# Binder mutations at a helix-and-loop site on ClpC1

A phenylalanine in the N-terminal loop of ClpC1 marks a site where hydrophobic side chains lie among arginines, lysines and glutamates. The target, ClpC1, is the ATP-binding subunit of the ATP-dependent Clp protease of Actinomycetes.

Target sequence: MFERFSMDARAVVIGAQQEARDVKSPQIGPEHLVLALLSVKTEPVHGILADAGIEEDMARSTVVAHGTALSDADAEALESIGIDLDAVRQSLEQNFGKGVLDPEQPSEKRGWFGRKSGHIGFTRDAKKAIELSLREALARKDDHIGAEHIFLGVLRVAEGTTKEILEVRVGVGELRRRVHAALDDRAA

Starting design, a 68-residue minibinder: NEEEEEEEKEIEKILDEFEKALDEYSDEEWKEKVKFLEEKKEKTKSPRMRSVYEKMIEMVKLLYGEDQ

Co-folded model of the target and the binder:
């Protein structure tokens, strides 16, 4: 019984990180999971998205327009602050030994920048979407966690920009029904 | 059946703890959560629960791990 995140589900999660980087977002949100679902093009999810009129270029434009993206100037300012903070941490560790840094002090500044060297974290809602993908697969007693379950998780947290990208021809409720129908057909 | 219902309650408890931690959870704490889940996986005699713990471990690593 090997019930794991499928290759496609992993590709979506990894792809969302790249999508967030491509639009210069400081964090990976549910909107970037949608972009990854569109980009990875796994069936039946790709067909469901296409039939609902959800298109990759239009979705990406919406993400950029509405704003987890930073301007180049904003990204440079945040990166400069982050570089300075990292240099301060390095200096303190060298001067006072490793482990002298108090999480309370560095954590405060990390919160406003939110990014480590080359790695960006998931937003609260994106983390919830991935947790909900697991709950959806467990509730259905599916033998895997696929891109379908990630999409179900995203649908459950969809608001703001994410909801705007998704509700082109039909609502979130209908999208959810189509995903469940596709999962039911695969289990048969 | 009652065994399956008890397993579902255990799953819900662990997931509810993860969801609650989303507000308080530091990225550094994910390794402790993996260790906790690995211990649960090793101790269980239920093949189903072993599989569930493995999915939870993968979920934590996908969300918080630096290598993907």
């Amino acid at each position: 019984m090997f019930e794991r995140f499928s290759m496609d589900a992993r590709a979506v999660v990894i792809g969302a990180q790249q999508e967030a980087r491509d639009v210069k977002s400081p964090q990976i949100g549910p909107e970037h999971l949608v972009l990854a679902l569109l980009s990875v093009k796994t069936e039946p999810v790709h067909g469901i998205l296409a039939d609902a009129g959800i298109e990759e270029d239009m979705a990406r434009s919406t993400v950029v327009a509405h704003g987890t993206a930073l301007s180049d100037a904003d990204a440079e300012a945040l990166e400069s602050i982050g570089i300075d903070l990292d240099a301060v941490r390095q200096s303190l560790e060298q001067n006072f030994g490793k482990g002298v840094l108090d999480p309370e002090q560095p954590s405060e500044k990390r919160g406003w920048f939110g990014r480590k060297s080359g790695h960006i974290g998931f937003t609260r809602d994106a983390k919830k979407a991935i947790e909900l993908s697991l709950r959806e697969a467990l509730a259905r007693k599916d033998d895997h966690i696929g891109a379908e379950h990630i999409f179900l998780g995203v649908l459950r947290v969809a608001e703001g920009t994410t909801k705007e990208i998704l509700e082109v021809r039909v609502g979130v409720g209908e999208l959810r029904r189509r995903v469940h129908a596709a999962l039911d057909d695969r289990a048969a | 059946n009652e065994e399956e219902e008890e397993e579902e309650k255990e799953i819900e408890k662990i997931l509810d703890e993860f969801e609650k931690a989303l507000d308080e959870y530091s990225d550094e704490e994910w390794k402790e959560k993996v260790k906790f889940l690995e211990e649960k996986k090793e101790k269980t005699k239920s093949p189903r629960m072993r599989s569930v713990y493995e999915k939870m471990i993968e979920m934590v690593k996908l969300l918080y791990g630096e290598d993907q």

That phenylalanine is the target's F5. Binder helix 3 lies against it and against target I130 and L134, while binder helix 1 runs along target R124, K128 and R135. All structures and mutation effects here are computed predictions, not measurements. Each trial is compared with the parent, meaning the best design up to that point.

## Trial 1: K55A

Binder K55, in helix 3, forms a salt bridge with target E3 and rests against L134 and I145. Taken alone, K55A is predicted to give tighter binding than the parent, and it is carried forward. A55 touches target F2, binder S51 gains a hydrogen bond to the F2 backbone, and binder L22 reaches target R124. A long, charged side chain probably suits this partly hydrophobic spot poorly, despite its salt bridge.

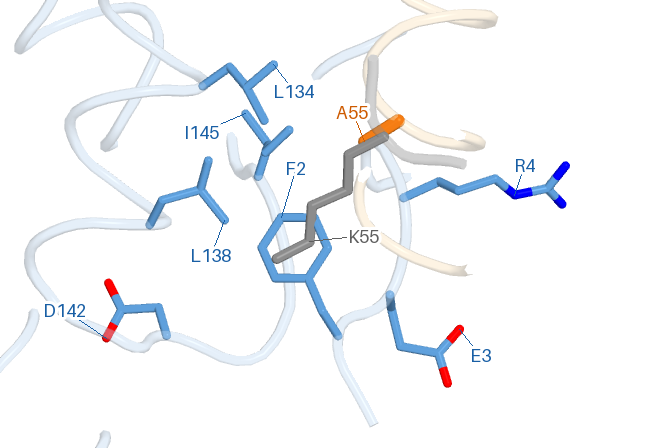
K55A, with the old side chain gray, the new one orange and target residues, including F2, E3, L134 and I145, blue. The close-ups each come from a single predicted structure, whose polar contacts are dashed; only those that persist from model to model count as bonds in the text.

## Trial 2: E66I

Binder E66, in the loop after helix 3, lies against target H119. Introduced into this binder, E66I is a neutral change for predicted binding, so the parent stays. I66 finds no lasting partner on the target, which suggests that the H119 contact contributes little.

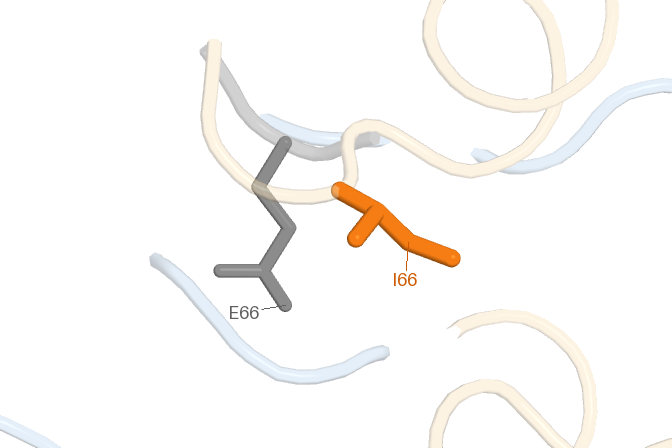
E66I, with the old binder laid onto the new pose and no target residue close enough to draw.

## Trial 3: D23W+E58D

Binder D23, in helix 1, pairs with target R124. Binder E58, in helix 3, touches target F5, hydrogen-bonds to its backbone and forms a salt bridge with R10. Modeling suggests that, with D23W+E58D, the binder loses affinity, and the pair is dropped.

W23 spreads over target R124, K127 and K128 without the salt bridge, while D58 keeps the links to F5 and R10. Binder F18 and L22 lose contacts, so the bulky tryptophan may unsettle helix 1, although neither mutation is isolated.

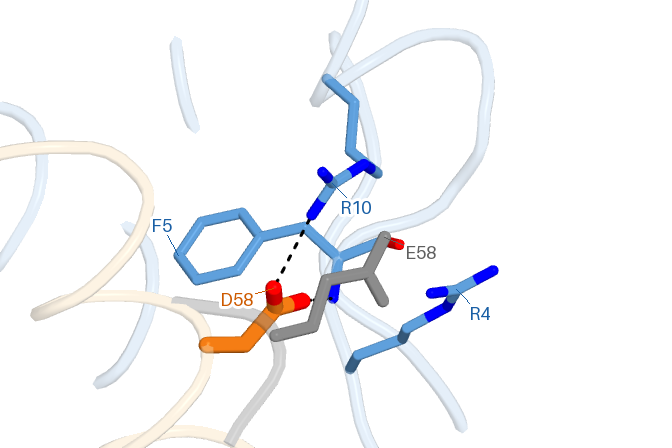
E58D with target R4, F5 and R10.

## Trial 4: E19R+E58L

Binder E19, in helix 1, forms salt bridges with target K128 and R135, close to the like-charged E131. Binder E58 holds target R10 and the F5 backbone. The E19R+E58L variant is predicted to bind far less tightly than the parent and is set aside.

R19 touches target K128 and E131 and hydrogen-bonds to the R124 backbone, while L58 only leans on F5. Binder L22 comes away from target R124, K127 and K128. The lost salt bridges and a new positive charge facing a basic surface could both contribute.

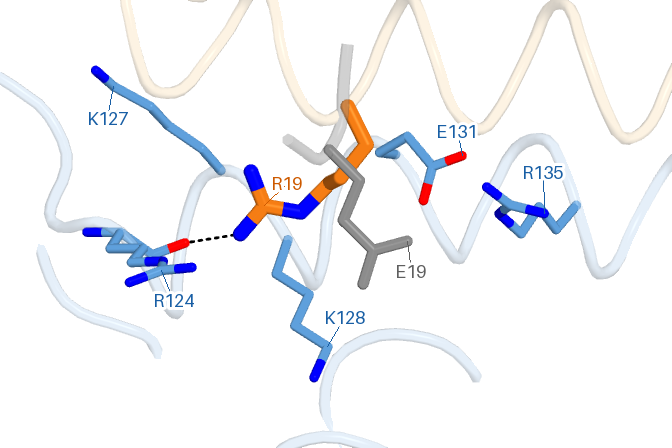
E19R with target R124, K127, K128, E131 and R135.

## Trial 5: E58L

Here only binder E58 changes, the partner of target R10 and the F5 backbone. In this binder, E58L is a setback for predicted binding and is not kept. Leucine touches both F5 and R10 but can make neither polar bond, which likely explains the loss in this parent. The drop is smaller than in trial 4, implying that E19R adds harm there.

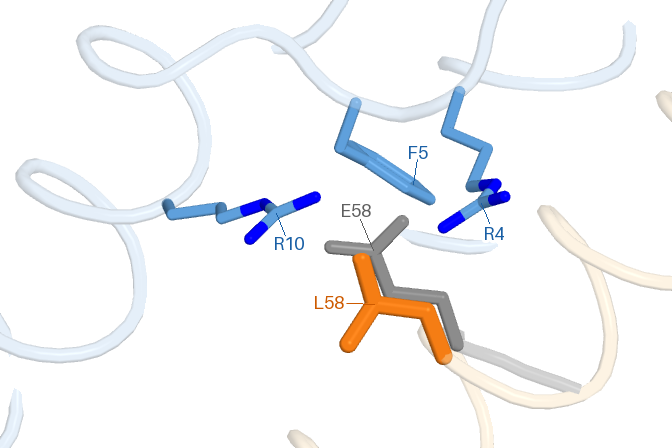
E58L with target R4, F5 and R10.

## Trial 6: L22N+E58V

Binder L22, in helix 1, lies along target R124, K127 and K128, and binder E58 again starts out bonded to target F5 and R10. With L22N+E58V, the binder loses modeled affinity, so the parent stands.

N22 only grazes R124, and binder F18 leaves target E131. V58 touches F5 and R10 without polar bonds. Poorer packing along the basic side chains and the missing carboxylate are both plausible causes, and this trial cannot separate them.

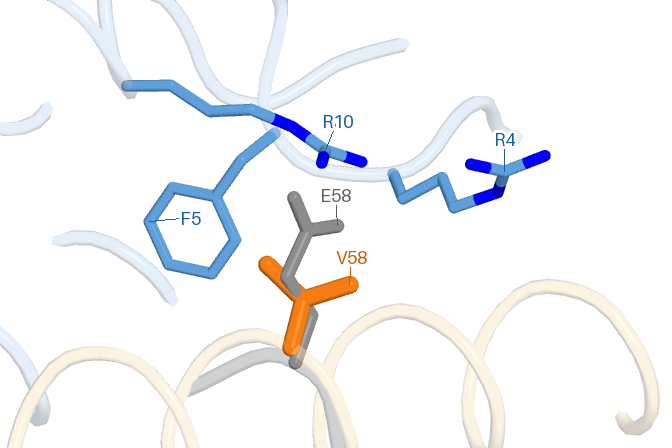
E58V with target R4, F5 and R10.

## Trial 7: L63M+G65Q

Binder L63, in helix 3, nestles against target F122, K127 and I130, while binder G65, in the following loop, brushes target H119. The L63M+G65Q variant is expected to bind about as tightly as the parent, which remains in place.

M63 trades F122 for target E131, binder M59 loses I130, and Q65 makes no consistent contact. Methionine seems a tolerable substitute, perhaps because it preserves a hydrophobic side chain of similar size.

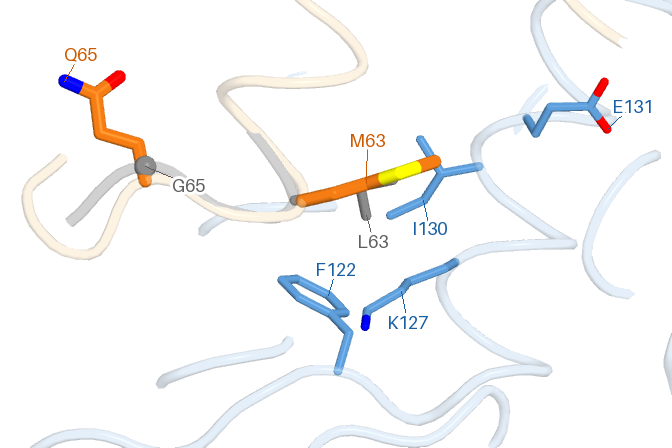
L63M+G65Q with target F122, K127, I130 and E131.

## Trial 8: M56Q+E66I

Binder M56, in helix 3, makes only glancing contact with target L134, and binder E66 rests on target H119. Introduced together, M56Q+E66I are an improvement for predicted binding, and both enter the parent.

The pose shifts. Q56 still only skims L134, but I66 meets target W112 and binder L15 gains target L134 and L138. Binder L22 trades target R124 and K128 for E131, and binder A55 leaves target F2. Since E66I alone is neutral, the gain appears to need M56Q, by itself or in combination. Its own contacts do not explain this, though it may favor the new pose.

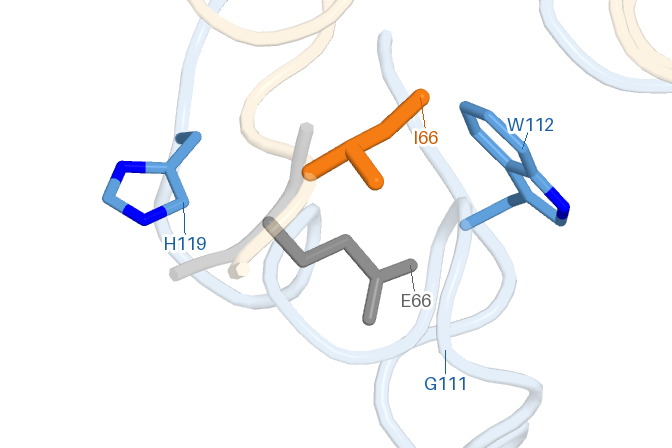
E66I with target G111, W112 and H119.

## Trial 9: E19A

In the new parent, binder E19 pairs with target R135 and remains near target E131. Modeling suggests that the binder retains its affinity with E19A, and the parent is unchanged. A19 sits against E131, while binder D27, V34 and I66 lose contacts with the target's W112 and F113 segment. Relief of charge repulsion may roughly offset the lost salt bridge and packing.

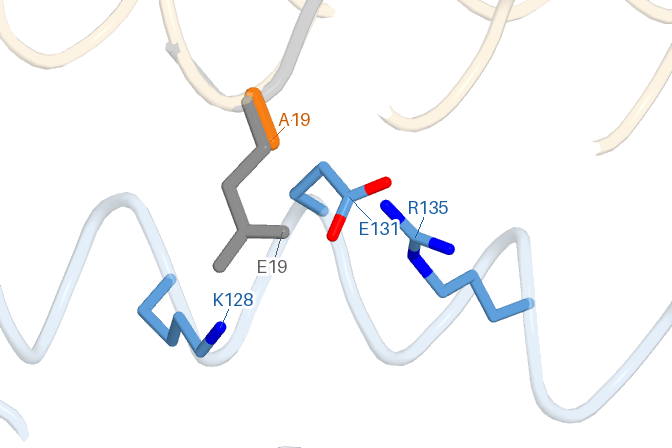
E19A with target K128, E131 and R135.

## Trial 10: M59R

Binder M59, in helix 3, sits among target F5, I130, E131 and L134. Taken alone, M59R is predicted to weaken binding greatly and is discarded. The variant cannot be placed reliably on the target, so its contacts are unknown. The likely problem is the cost of burying a charge in a mostly hydrophobic pocket.

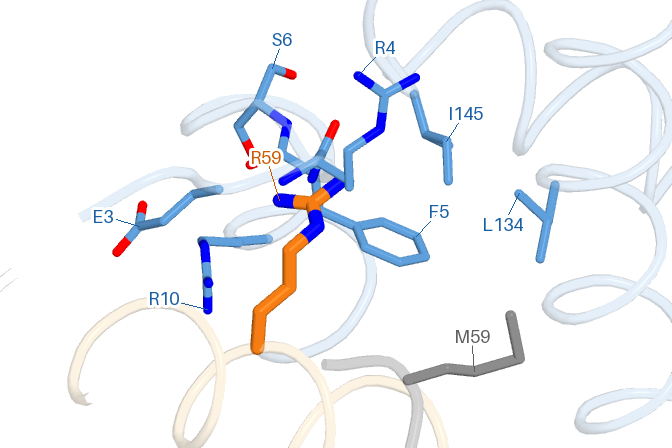
M59R laid onto the earlier design's pose, with target residues including F5, R10, L134 and I145.

## Trial 11: K61L

Binder K61, in helix 3, has no persistent contact with the target. In this binder, K61L is a setback for computed binding, and lysine stays. L61 reaches target F2 in a shifted pose, while binder D27 and K31 lose target F113 and binder V34 loses target W112. The added hydrophobic surface may draw the binder into a less favorable position.

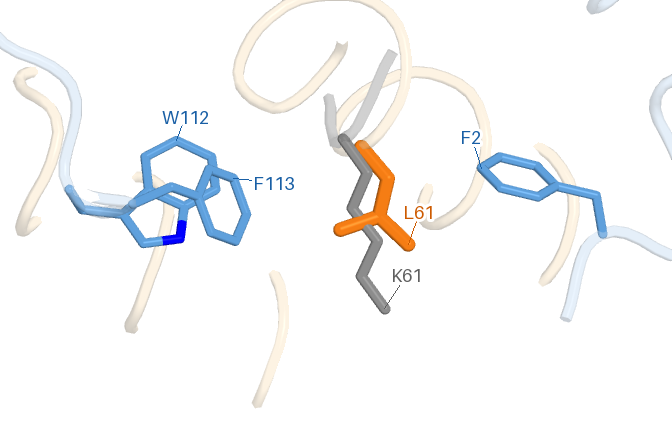
K61L with target F2, W112 and F113.

## Trial 12: E58M

Binder E58 now touches target E3, R4 and F5 and hydrogen-bonds to the R4 and F5 backbone. With E58M, the binder keeps about the same modeled affinity, so glutamate is retained.

M58 lies against target F5 and R10, and binder D27 and I66 gain target W112 and F113, respectively. Flexible methionine may recover through packing what it loses in hydrogen bonds. This parent also lacks the R10 salt bridge that E58L removes in trial 5, so the two results are not directly comparable.

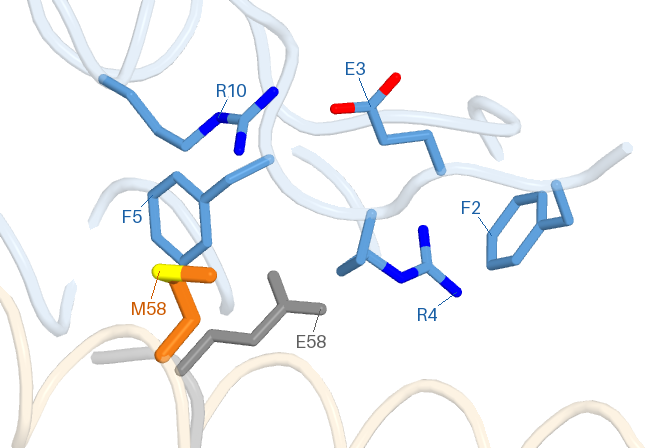
E58M with target F2, E3, R4, F5 and R10.

## Trial 13: Q56I+L62R

In binder helix 3, Q56 lightly touches target L134 and L62 rests on target F5. The Q56I+L62R variant is predicted to bind less tightly than the parent and goes no further.

I56 settles against L134 and R62 against target V13 and I14. The pose shifts, adding salt bridges elsewhere but separating binder L15 from target L138 and binder L22 from target E131. Arginine on a hydrophobic patch is a plausible cause, but Q56I could also contribute.

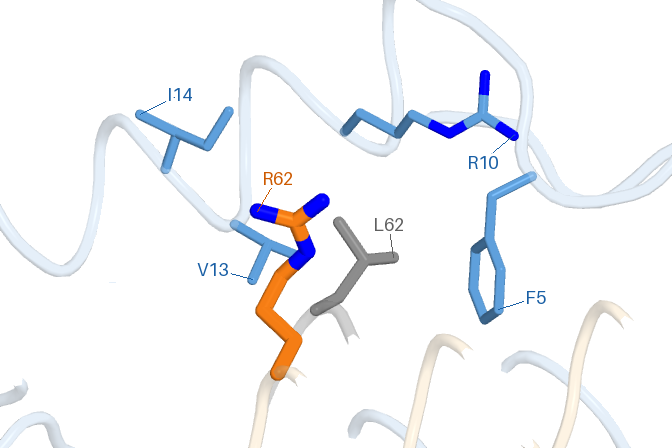
L62R with target F5, R10, V13 and I14.

## Trial 14: E19A+E54Q

Binder E19 pairs with target R135 beside E131, and binder E54, in helix 3, leans on target R4. Introduced into this binder, E19A+E54Q improves predicted binding, and the variant becomes the parent.

A19 touches E131, while Q54 keeps R4, contacts target F2 and hydrogen-bonds to its backbone. E19A alone is neutral on the same parent, which points to E54Q or the combination. Unlike a carboxylate, the glutamine amide can donate a hydrogen bond, which may suit the exposed backbone of this loop.

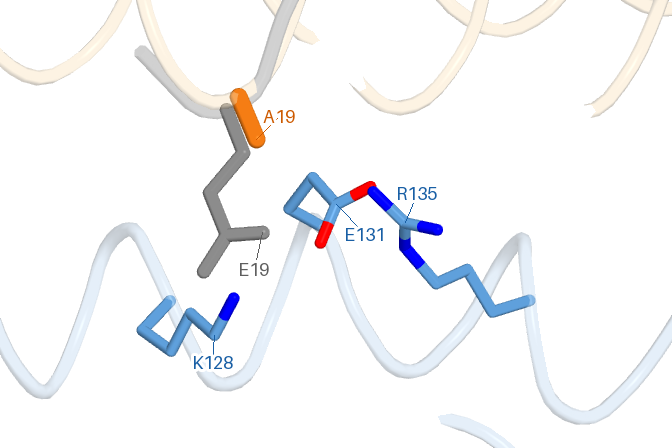
E19A with target K128, E131 and R135.

## Trial 15: Y64W

Binder Y64, at the end of helix 3, lies against target K127 and hydrogen-bonds to it. Modeling suggests that affinity holds steady with Y64W, so the parent stays. W64 has only marginal contact with target W112, H119 and K127. New contacts elsewhere, including a backbone hydrogen bond between binder L22 and target K127, may compensate.

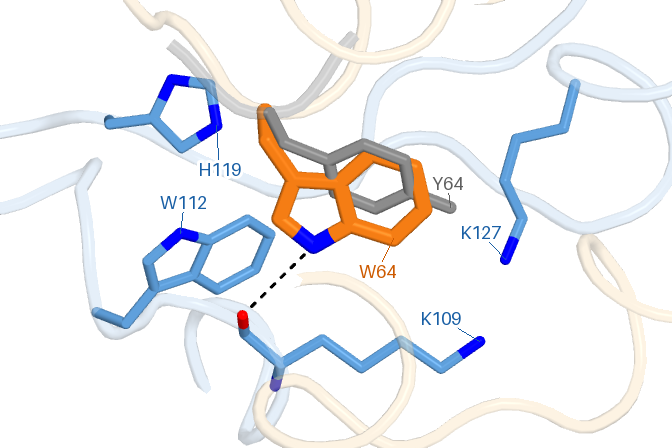
Y64W with target K109, W112, H119 and K127.

## Trial 16: G65Q

Binder G65 sits in the loop, just within reach of target H119. Taken alone, G65Q is expected to leave binding about as tight as the parent's, and it is not adopted. Q65 hydrogen-bonds to target Q17 and H119. Such peripheral bonds may do little more than replace bonds to water.

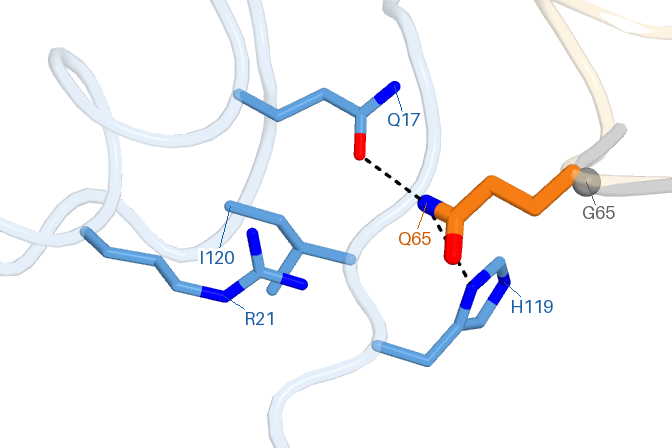
G65Q with target Q17, R21, H119 and I120.

## The resulting design: E19A+E54Q+K55A+M56Q+E66I

The best design overall comes from trial 14. It is predicted to bind far better than the starting design, and its interface is modeled with confidence.

Final sequence: NEEEEEEEKEIEKILDEFAKALDEYSDEEWKEKVKFLEEKKEKTKSPRMRSVYQAQIEMVKLLYGIDQ

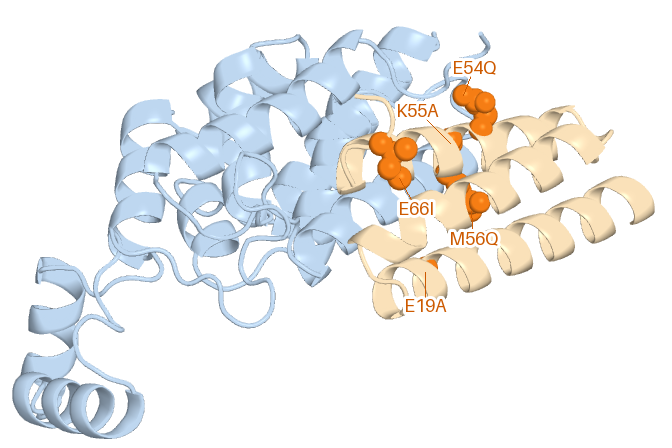
The whole final complex, with the target pale blue, the binder pale orange and the side chains that differ from the start as orange spheres.

## What this target wants from a binder

The predictions favor a hydrophobic face on binder helix 3, with M59 among target F5, I130 and L134, L62 near target I14, and leucine or methionine at position 63 against target I130. Toward the target's N-terminal loop, they favor a small residue at binder position 55 and glutamines at 54 and 56, though each glutamine is tested only in a pair. Glutamate at 58 engages the target's loop backbone and R10, and only methionine, in one parent, matches it among the replacements tried.

On binder helix 1, the favored design places L15 against target L134 and L138, and F18, A19 and L22 against target E131. Acidic residues flank this strip, with binder E12 and D16 pairing with target R135 and binder D23 with target R124.

The predictions argue most strongly against arginine at binder position 59, and also against arginine at 19 and leucine at 58 or 61. L62R, L22N and D23W are suspect, but only from paired mutations. Changes at binder positions 64 to 66 bring no predicted gain on their own, even when they add hydrogen bonds.